Designing a minibinder for a DUF4280 domain

The binder covers a surface made mostly of loops on a DUF4280 domain-containing protein from a Flavobacteriales bacterium. A proline-rich stretch lies beside a short strand and the glycine-rich loop that follows it. All structures and binding effects here are computed, and none is measured.

Target sequence: MRAFSRVLLTSMALLFSVLAPYAQSVVLDNTGTTCAYTVAIKWGSIGQCTTPPSYPCPISSSSSHHVNGGQLLTVPVPAGADGPCQLKVLNGSNVQVADGRCHIPNGGFDFNDCNINSVHIDVTQAWTVKWLYN

Starting binder: QELSPEELAALAEKNLRKARELIELAERLGGSAYTQRRLELHRRALEELIAKFERGGGADFNDDERWYIKNVKHELAKRREEIERRAREAAQ

Predicted complex (target, then binder):
């Protein structure tokens, strides 16, 4: 009885977490590379970004995050925003190498960087940015 | 490599042709409702941007419009992959 109830509660919690329609953070997953990046995020109302680009994403705040090689960083969505309107990625020389925007949440990150191994950014969903060697 | 308004309009027309082709492909091969909705959104957006250019006689695209015209290819590629993946699975 007690063990069965604990399993059910654990299963419901996991299911709720997986099924949540709006994540409350952005994951910056650089665990797969050795190169460091800075991610500049403009936060805002991404729910309005499902329309054509003539309906811009209202920006409410911005922040900047350094992600070392091998690091995973979880960035909470700040109060007043529901997600990232824009994510710019700069390399260790402060060169902009990616510019992703909410209008195309799975695009805007096709680049090569990191001299020894080509690196690209894969946005597998609007809330996870993952660096991958090709 | 800043594109001129004329080059951006030409790129928008190229992407519009791709979006229309993918809409037809999704209809034939059974693309998901999500894919069909995204392709229709992009078709409409590209038509509006081309019409804006034509009305303005080479009108100024703003930064978001220029970015969109250059980058919509990434979503079109993802939608094609989804259509083709579903077609392979349906052929099993």
């Amino acid at each position: 009885m007690r063990a069965f109830s604990r399993v059910l509660l654990t299963s419901m919690a996991l299911l709720f977490s997986v099924l949540a329609p709006y994540a409350q953070s952005v994951v910056l997953d650089n665990t797969g590379t050795t190169c460091a990046y800075t991610v500049a995020i403009k936060w805002g109302s991404i729910g309005q970004c499902t329309t054509p680009p003539s309906y811009p994403c209202p920006i409410s705040s911005s922040s900047s995050h350094h992600v070392n090689g091998g690091q995973l960083l979880t960035v909470p969505v700040p109060a007043g925003a529901d997600g990232p309107c824009q994510l710019k990625v700069l390399n260790g020389s402060n060169v902009q190498v990616a510019d992703g925007r909410c209008h195309i949440p799975n695009g805007g990150f096709d680049f090569n960087d990191c001299n020894i191994n080509s690196v690209h950014i894969d946005v597998t969903q609007a809330w996870t940015v993952k660096w991958l060697y090709n | 490599q800043e594109l001129s308004p004329e080059e951006l309009a030409a790129l928008a027309e190229k992407n519009l042709r791709k979006a229309r082709e993918l809409i037809e492909l999704a209809e034939r091969l059974g693309g998901s409702a999500y894919t069909q909705r995204r392709l229709e959104l992009h078709r409409r957006a590209l038509e509006e941007l081309i019409a804006k250019f034509e009305r303005g006689g080479g009108a100024d695209f703003n930064d978001d419009e220029r970015w969109y015209i250059k980058n919509v290819k990434h979503e079109l590629a993802k939608r094609r992959e989804e259509i083709e993946r579903r077609a392979r699975e349906a052929a099993q």

From the binder's second helix, R38 hydrogen-bonds to the backbone of target H103, and A45 rests on target P52. From its third helix, D63 and D64 form salt bridges with target R101, W67 and Y68 meet target I104, and H74 and K78 lie along target N106 to G108. Each design is compared with the baseline, the best design so far.

1. Does R38N/A45M/L49I affect binding? It seems to: predicted binding weakens sharply. The variant has no reliable placement on the target. In this helix, asparagine may be too short to replace R38's bond to the target H103 backbone, while methionine adds bulk at target P52. L49 only grazes target P53 to begin with.

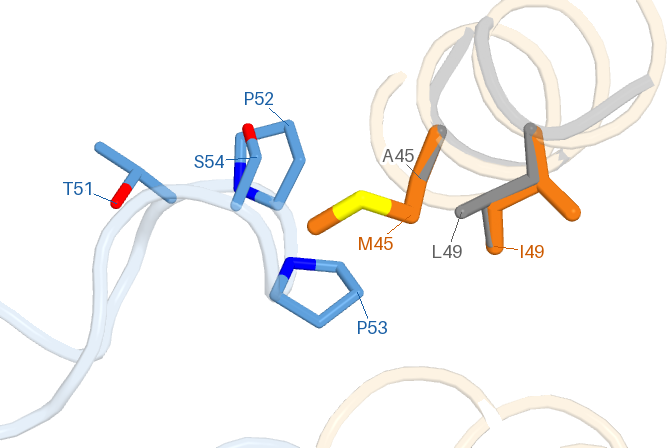
A45M/L49I overlaid on the baseline pose near target T51 to S54, with old side chains gray, new ones orange and target residues blue. Only one of the repeated predictions is pictured each time, with dashes for its possible hydrogen bonds; the text counts only contacts that most of the models share.

2. Is binding tighter, looser or the same with H42R/H74F/K78E? Much looser, by prediction, with no dependable pose. H42 has no lasting contact to lose. On the third helix, however, phenylalanine removes H74's polarity beside target G107 and G108, and glutamate reverses the charge next to target N106. Either could contribute.

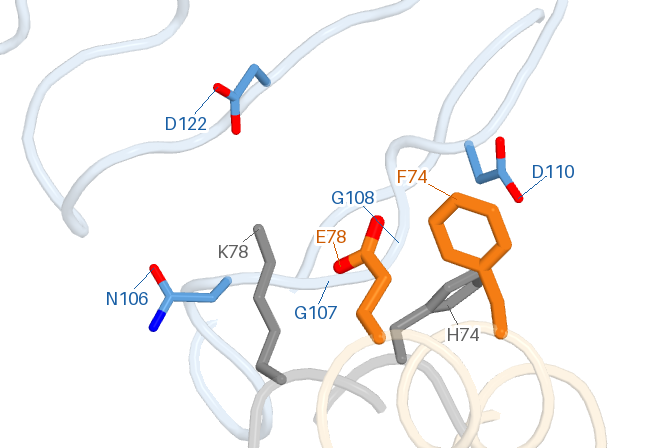
H74F/K78E overlaid on the baseline pose near target N106, G107, G108 and D110.

3. Does binding drop with D64L/K78Y? No, it is predicted to climb, and this becomes the baseline. Position 64 trades its salt bridge to target R101 for packing on target P53 and H103, whose rings plausibly suit leucine. Y78 lies against target N106, as lysine did. Elsewhere, binder K73 pairs with target D110, while binder H74 gains a bond to that residue's backbone and packs on target F109. The credit belongs to the substitutions together.

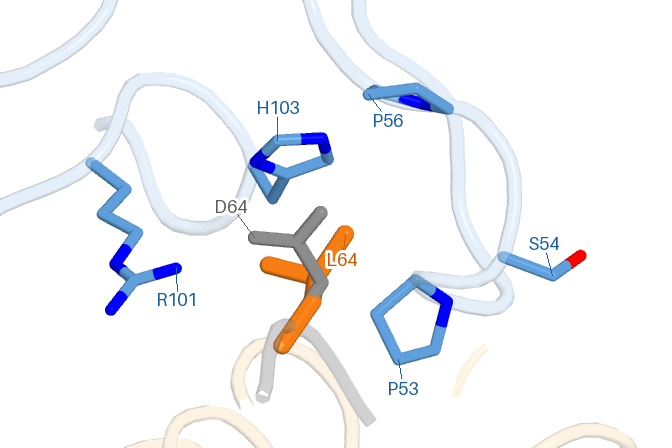
D64L among target P53, S54, P56, R101 and H103.

4. Does R38E/A45G/E65Q change binding? Apparently so: it is expected to weaken greatly, and the pose becomes uncertain. Baseline R38 bonds to the target H103 backbone and rests on target P105, but glutamate cannot donate that hydrogen bond. A45 and E65 only skim the target's proline stretch, though glycine may loosen the second helix.

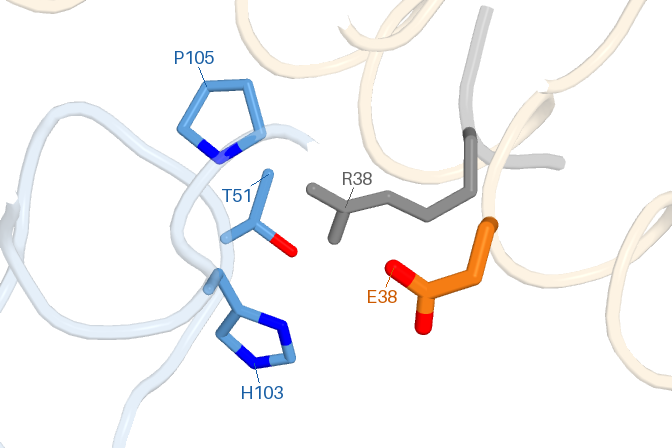
R38E beside target T51, H103 and P105.

5. What is the verdict on R38Q/A45Y/Y68F: tighter, looser or the same? Far looser in the model. Y45 packs on target P52 and P53, and F68 adds P52 to tyrosine's former contacts. Yet Q38 lets go of target H103 and P105, binder W67 leaves target G100, and binder R79 loses its bond to target N106. Extra packing on the prolines apparently cannot make up for this.

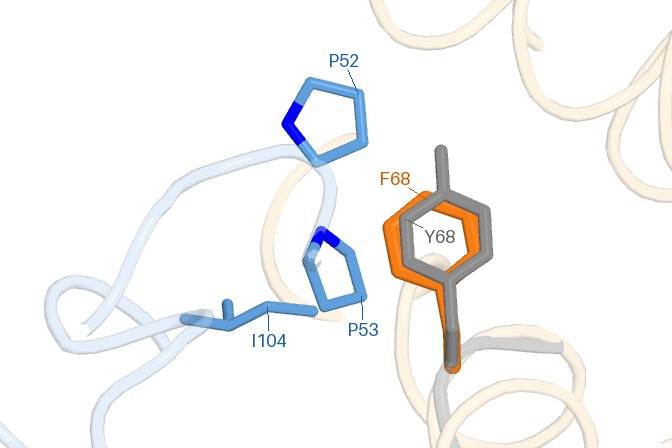
Y68F near target P52, P53 and I104, with the old binder overlaid on the new pose.

6. Does binding fall with R55S/L64D? Yes, it is predicted to fall steeply. Aspartate restores the salt bridge with target R101 but gives up the packing on target P53 and H103. Binder R38 and H74 also lose their bonds to the target backbone. Position 55 makes no lasting contact either way, which points toward a preference for leucine at 64, although R55S could matter within the binder.

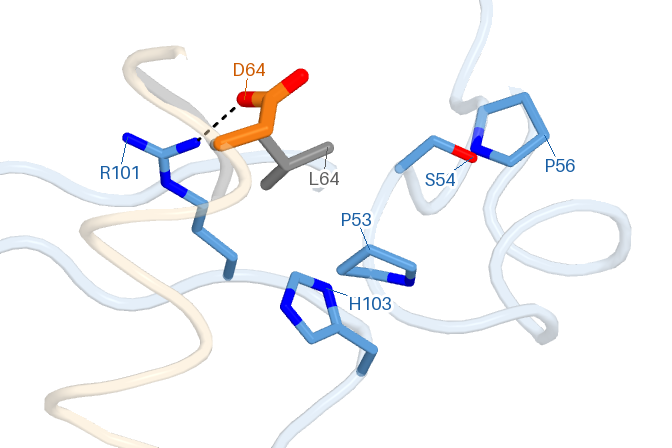
L64D among target P53, S54, P56, R101 and H103.

7. Does A45G/E48G matter for binding? It seems to: computed binding is much weaker, with no clear pose. A45 only brushes target T51 and P52, and E48 has no regular partner, so contacts explain little. Glycines about a turn apart may destabilize the helix that carries R38.

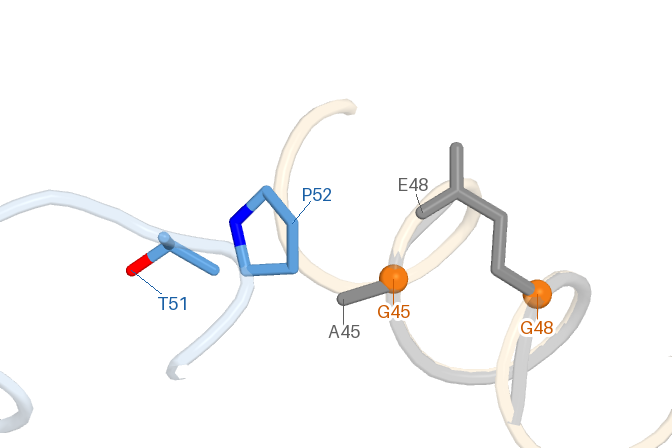
A45G/E48G overlaid on the baseline pose near target T51 and P52.

8. Is R38H/K73R tighter, looser or unchanged? Much looser, as modelled. R73 keeps the salt bridge with target D110, although binder H74 loses its bond to that backbone. H38 merely grazes target T51, leaving target H103 and P105 behind. Histidine probably lacks arginine's reach.

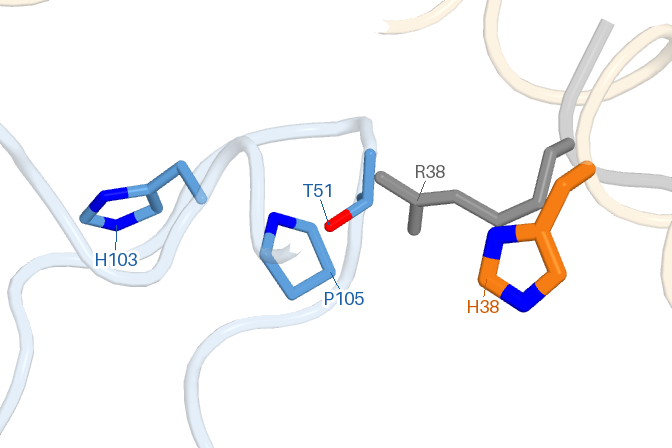
R38H beside target T51, H103 and P105.

9. Does R38L/W67H/Y68Q lower binding? Yes, a large drop is predicted, and no trustworthy pose emerges. Baseline W67 bonds to the target D99 backbone and spreads over target D99 to R101 and I104, while Y68 covers target P53 and I104. Smaller, more polar replacements probably cover this patch poorly, and leucine cannot make R38's hydrogen bond.

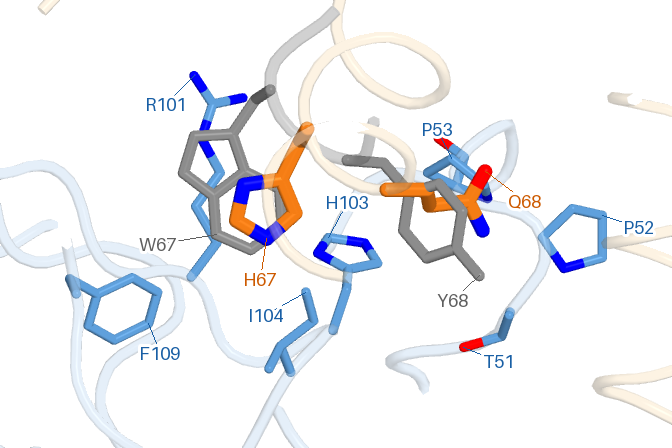
W67H/Y68Q overlaid on the baseline pose near target P53, R101, I104 and F109.

10. Does D63I/L64F/E75A have any effect? It appears to: predicted binding weakens greatly, leaving the pose unresolved. Isoleucine cannot keep D63's salt bridge with target R101, and phenylalanine may fit poorly where leucine meets target P53 and H103. E75 has only slight contact with target I104 to N106 in this baseline.

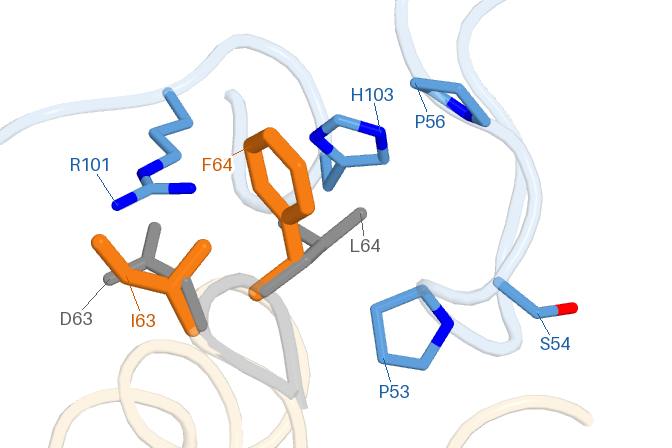
D63I/L64F overlaid on the baseline pose near target P53, P56, R101 and H103.

11. Tighter, looser or the same for R38H/L64H/E75Y? The prediction is far looser, without a reliable pose. R38 and L64 both normally engage target H103, and histidines may supply neither the reach of one nor the nonpolar packing of the other. Tyrosine also adds bulk near target N106.

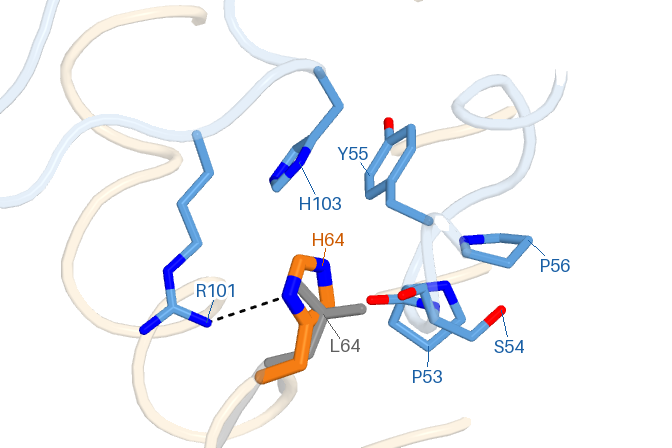
L64H among target P53 to P56, R101 and H103.

12. Does binding decline with W67D/R79H? Yes, steeply in the prediction, and the binder finds no convincing position. Aspartate removes the broad tryptophan ring and brings negative charge near target D99, a likely mismatch. R79H also replaces a hydrogen-bond partner of target N106.

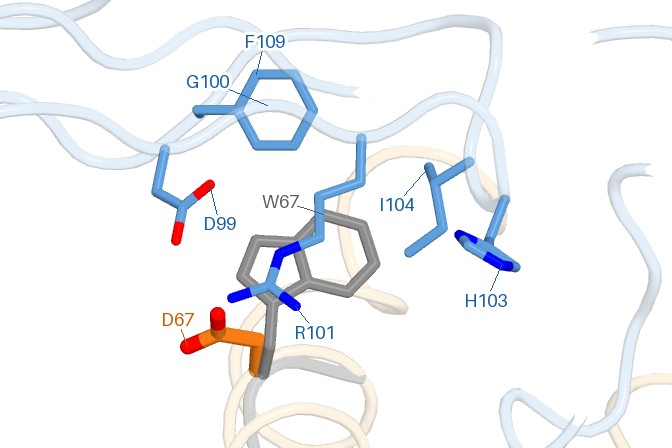
W67D overlaid on the baseline pose near target D99 to R101 and I104.

13. Does E48R/N62T/R79M affect binding? It seems to: predicted binding improves, making this the baseline. R48 lightly brushes target P52 to S54, and loop position 62 still has no lasting contact. M79 gives up arginine's bond to target N106, but binder Y34 and E75 now bond to that residue, with E75 also reaching its backbone. This exchange of partners may explain the gain, though no substitution is isolated.

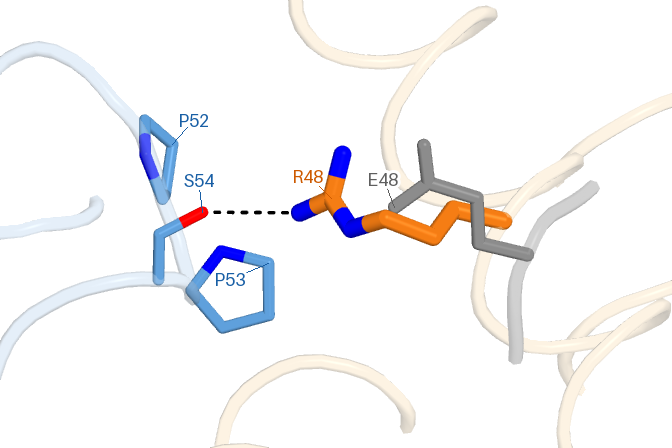
E48R beside target P52, P53 and S54.

14. Is binding tighter, looser or the same with Y34F/R38K? Looser, the model says. Phenylalanine lacks the hydroxyl that bonds to target N106, and binder E75 loses its hold there too. K38 keeps the positive charge but not the contacts with target H103 and P105, suggesting that arginine's shape and bonding geometry matter.

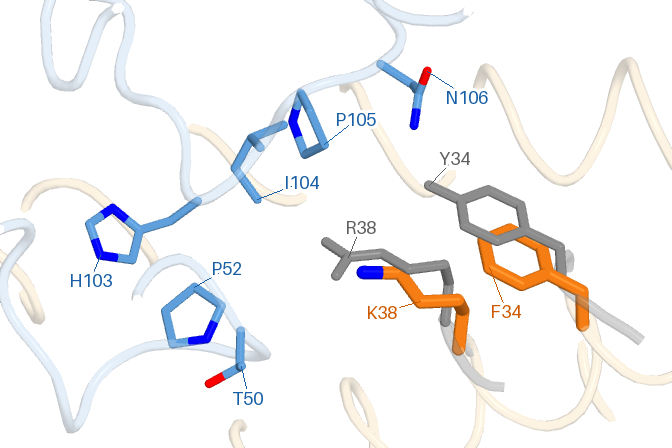
Y34F/R38K near target H103, I104, P105 and N106.

15. Does binding drop with A45D/R48S? Yes, it is expected to drop sharply. D45 presses on target T51 and P52, S48 loses touch, and binder L49 and L64 both come off target P53. A carboxylate against proline may be costly, and may shift the neighboring packing.

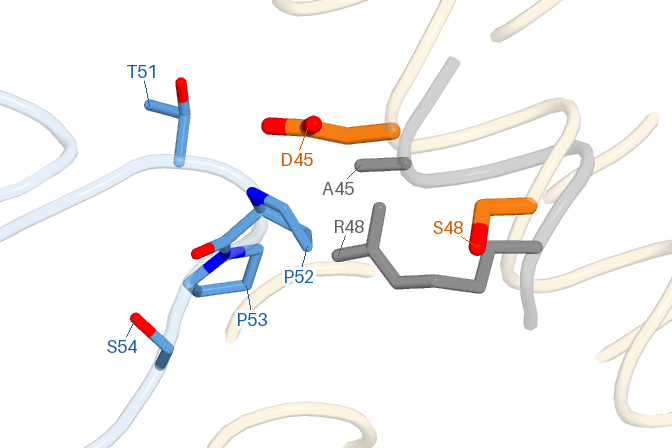
A45D/R48S beside target T51 to S54.

16. Does E65W/E75R alter binding? It appears to: modelled binding is much weaker, with no dependable pose. Baseline E65 packs on target P53, where tryptophan may be too large. Arginine cannot accept hydrogen bonds as E75 can, so it probably disrupts the network around target N106.

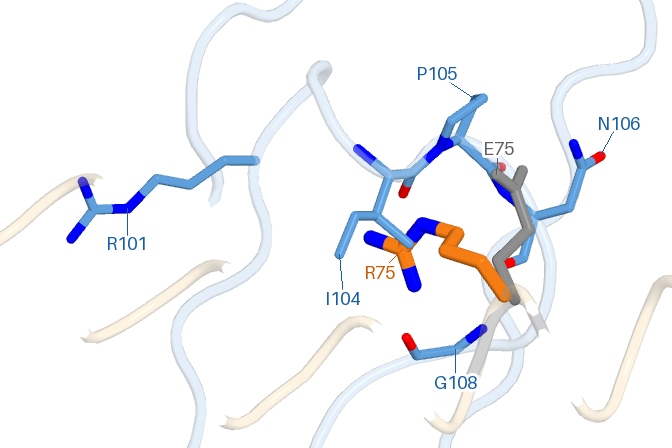
E75R overlaid on the baseline pose near target I104, P105, N106 and G108.

The best design is number 13, which carries E48R/N62T/D64L/K78Y/R79M. It is predicted to bind far better than the start, with a confidently modelled interface.

Final binder: QELSPEELAALAEKNLRKARELIELAERLGGSAYTQRRLELHRRALERLIAKFERGGGADFTDLERWYIKNVKHELAYMREEIERRAREAAQ

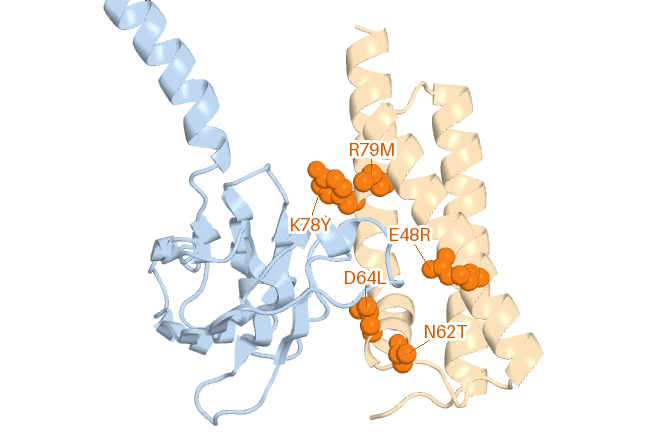
The final complex, with the target pale blue, the binder pale orange and side chains that differ from the start as orange spheres.

The predictions favor a nonpolar center with polar contacts around it. Binder W67 and Y68 supply aromatic cover for target I104, and L49 and L64 pack on target P53, alongside E65. Binder R38 reaches the target H103 backbone, and every design that replaces it fares worse, though always with other substitutions present. Acidic binder D63 pairs with target R101, while binder K73 and H74 engage target D110. Target N106 is best served by hydrogen bonds from binder Y34 and E75, with Y78 packed against it.

The predictions weigh against shrinking W67, putting charge or a ring at binder position 64, and removing N106's bonding partners. They also favor keeping alanine at binder position 45 over glycine, aspartate or bulkier residues. Because the substitutions come in groups, these preferences remain inferences.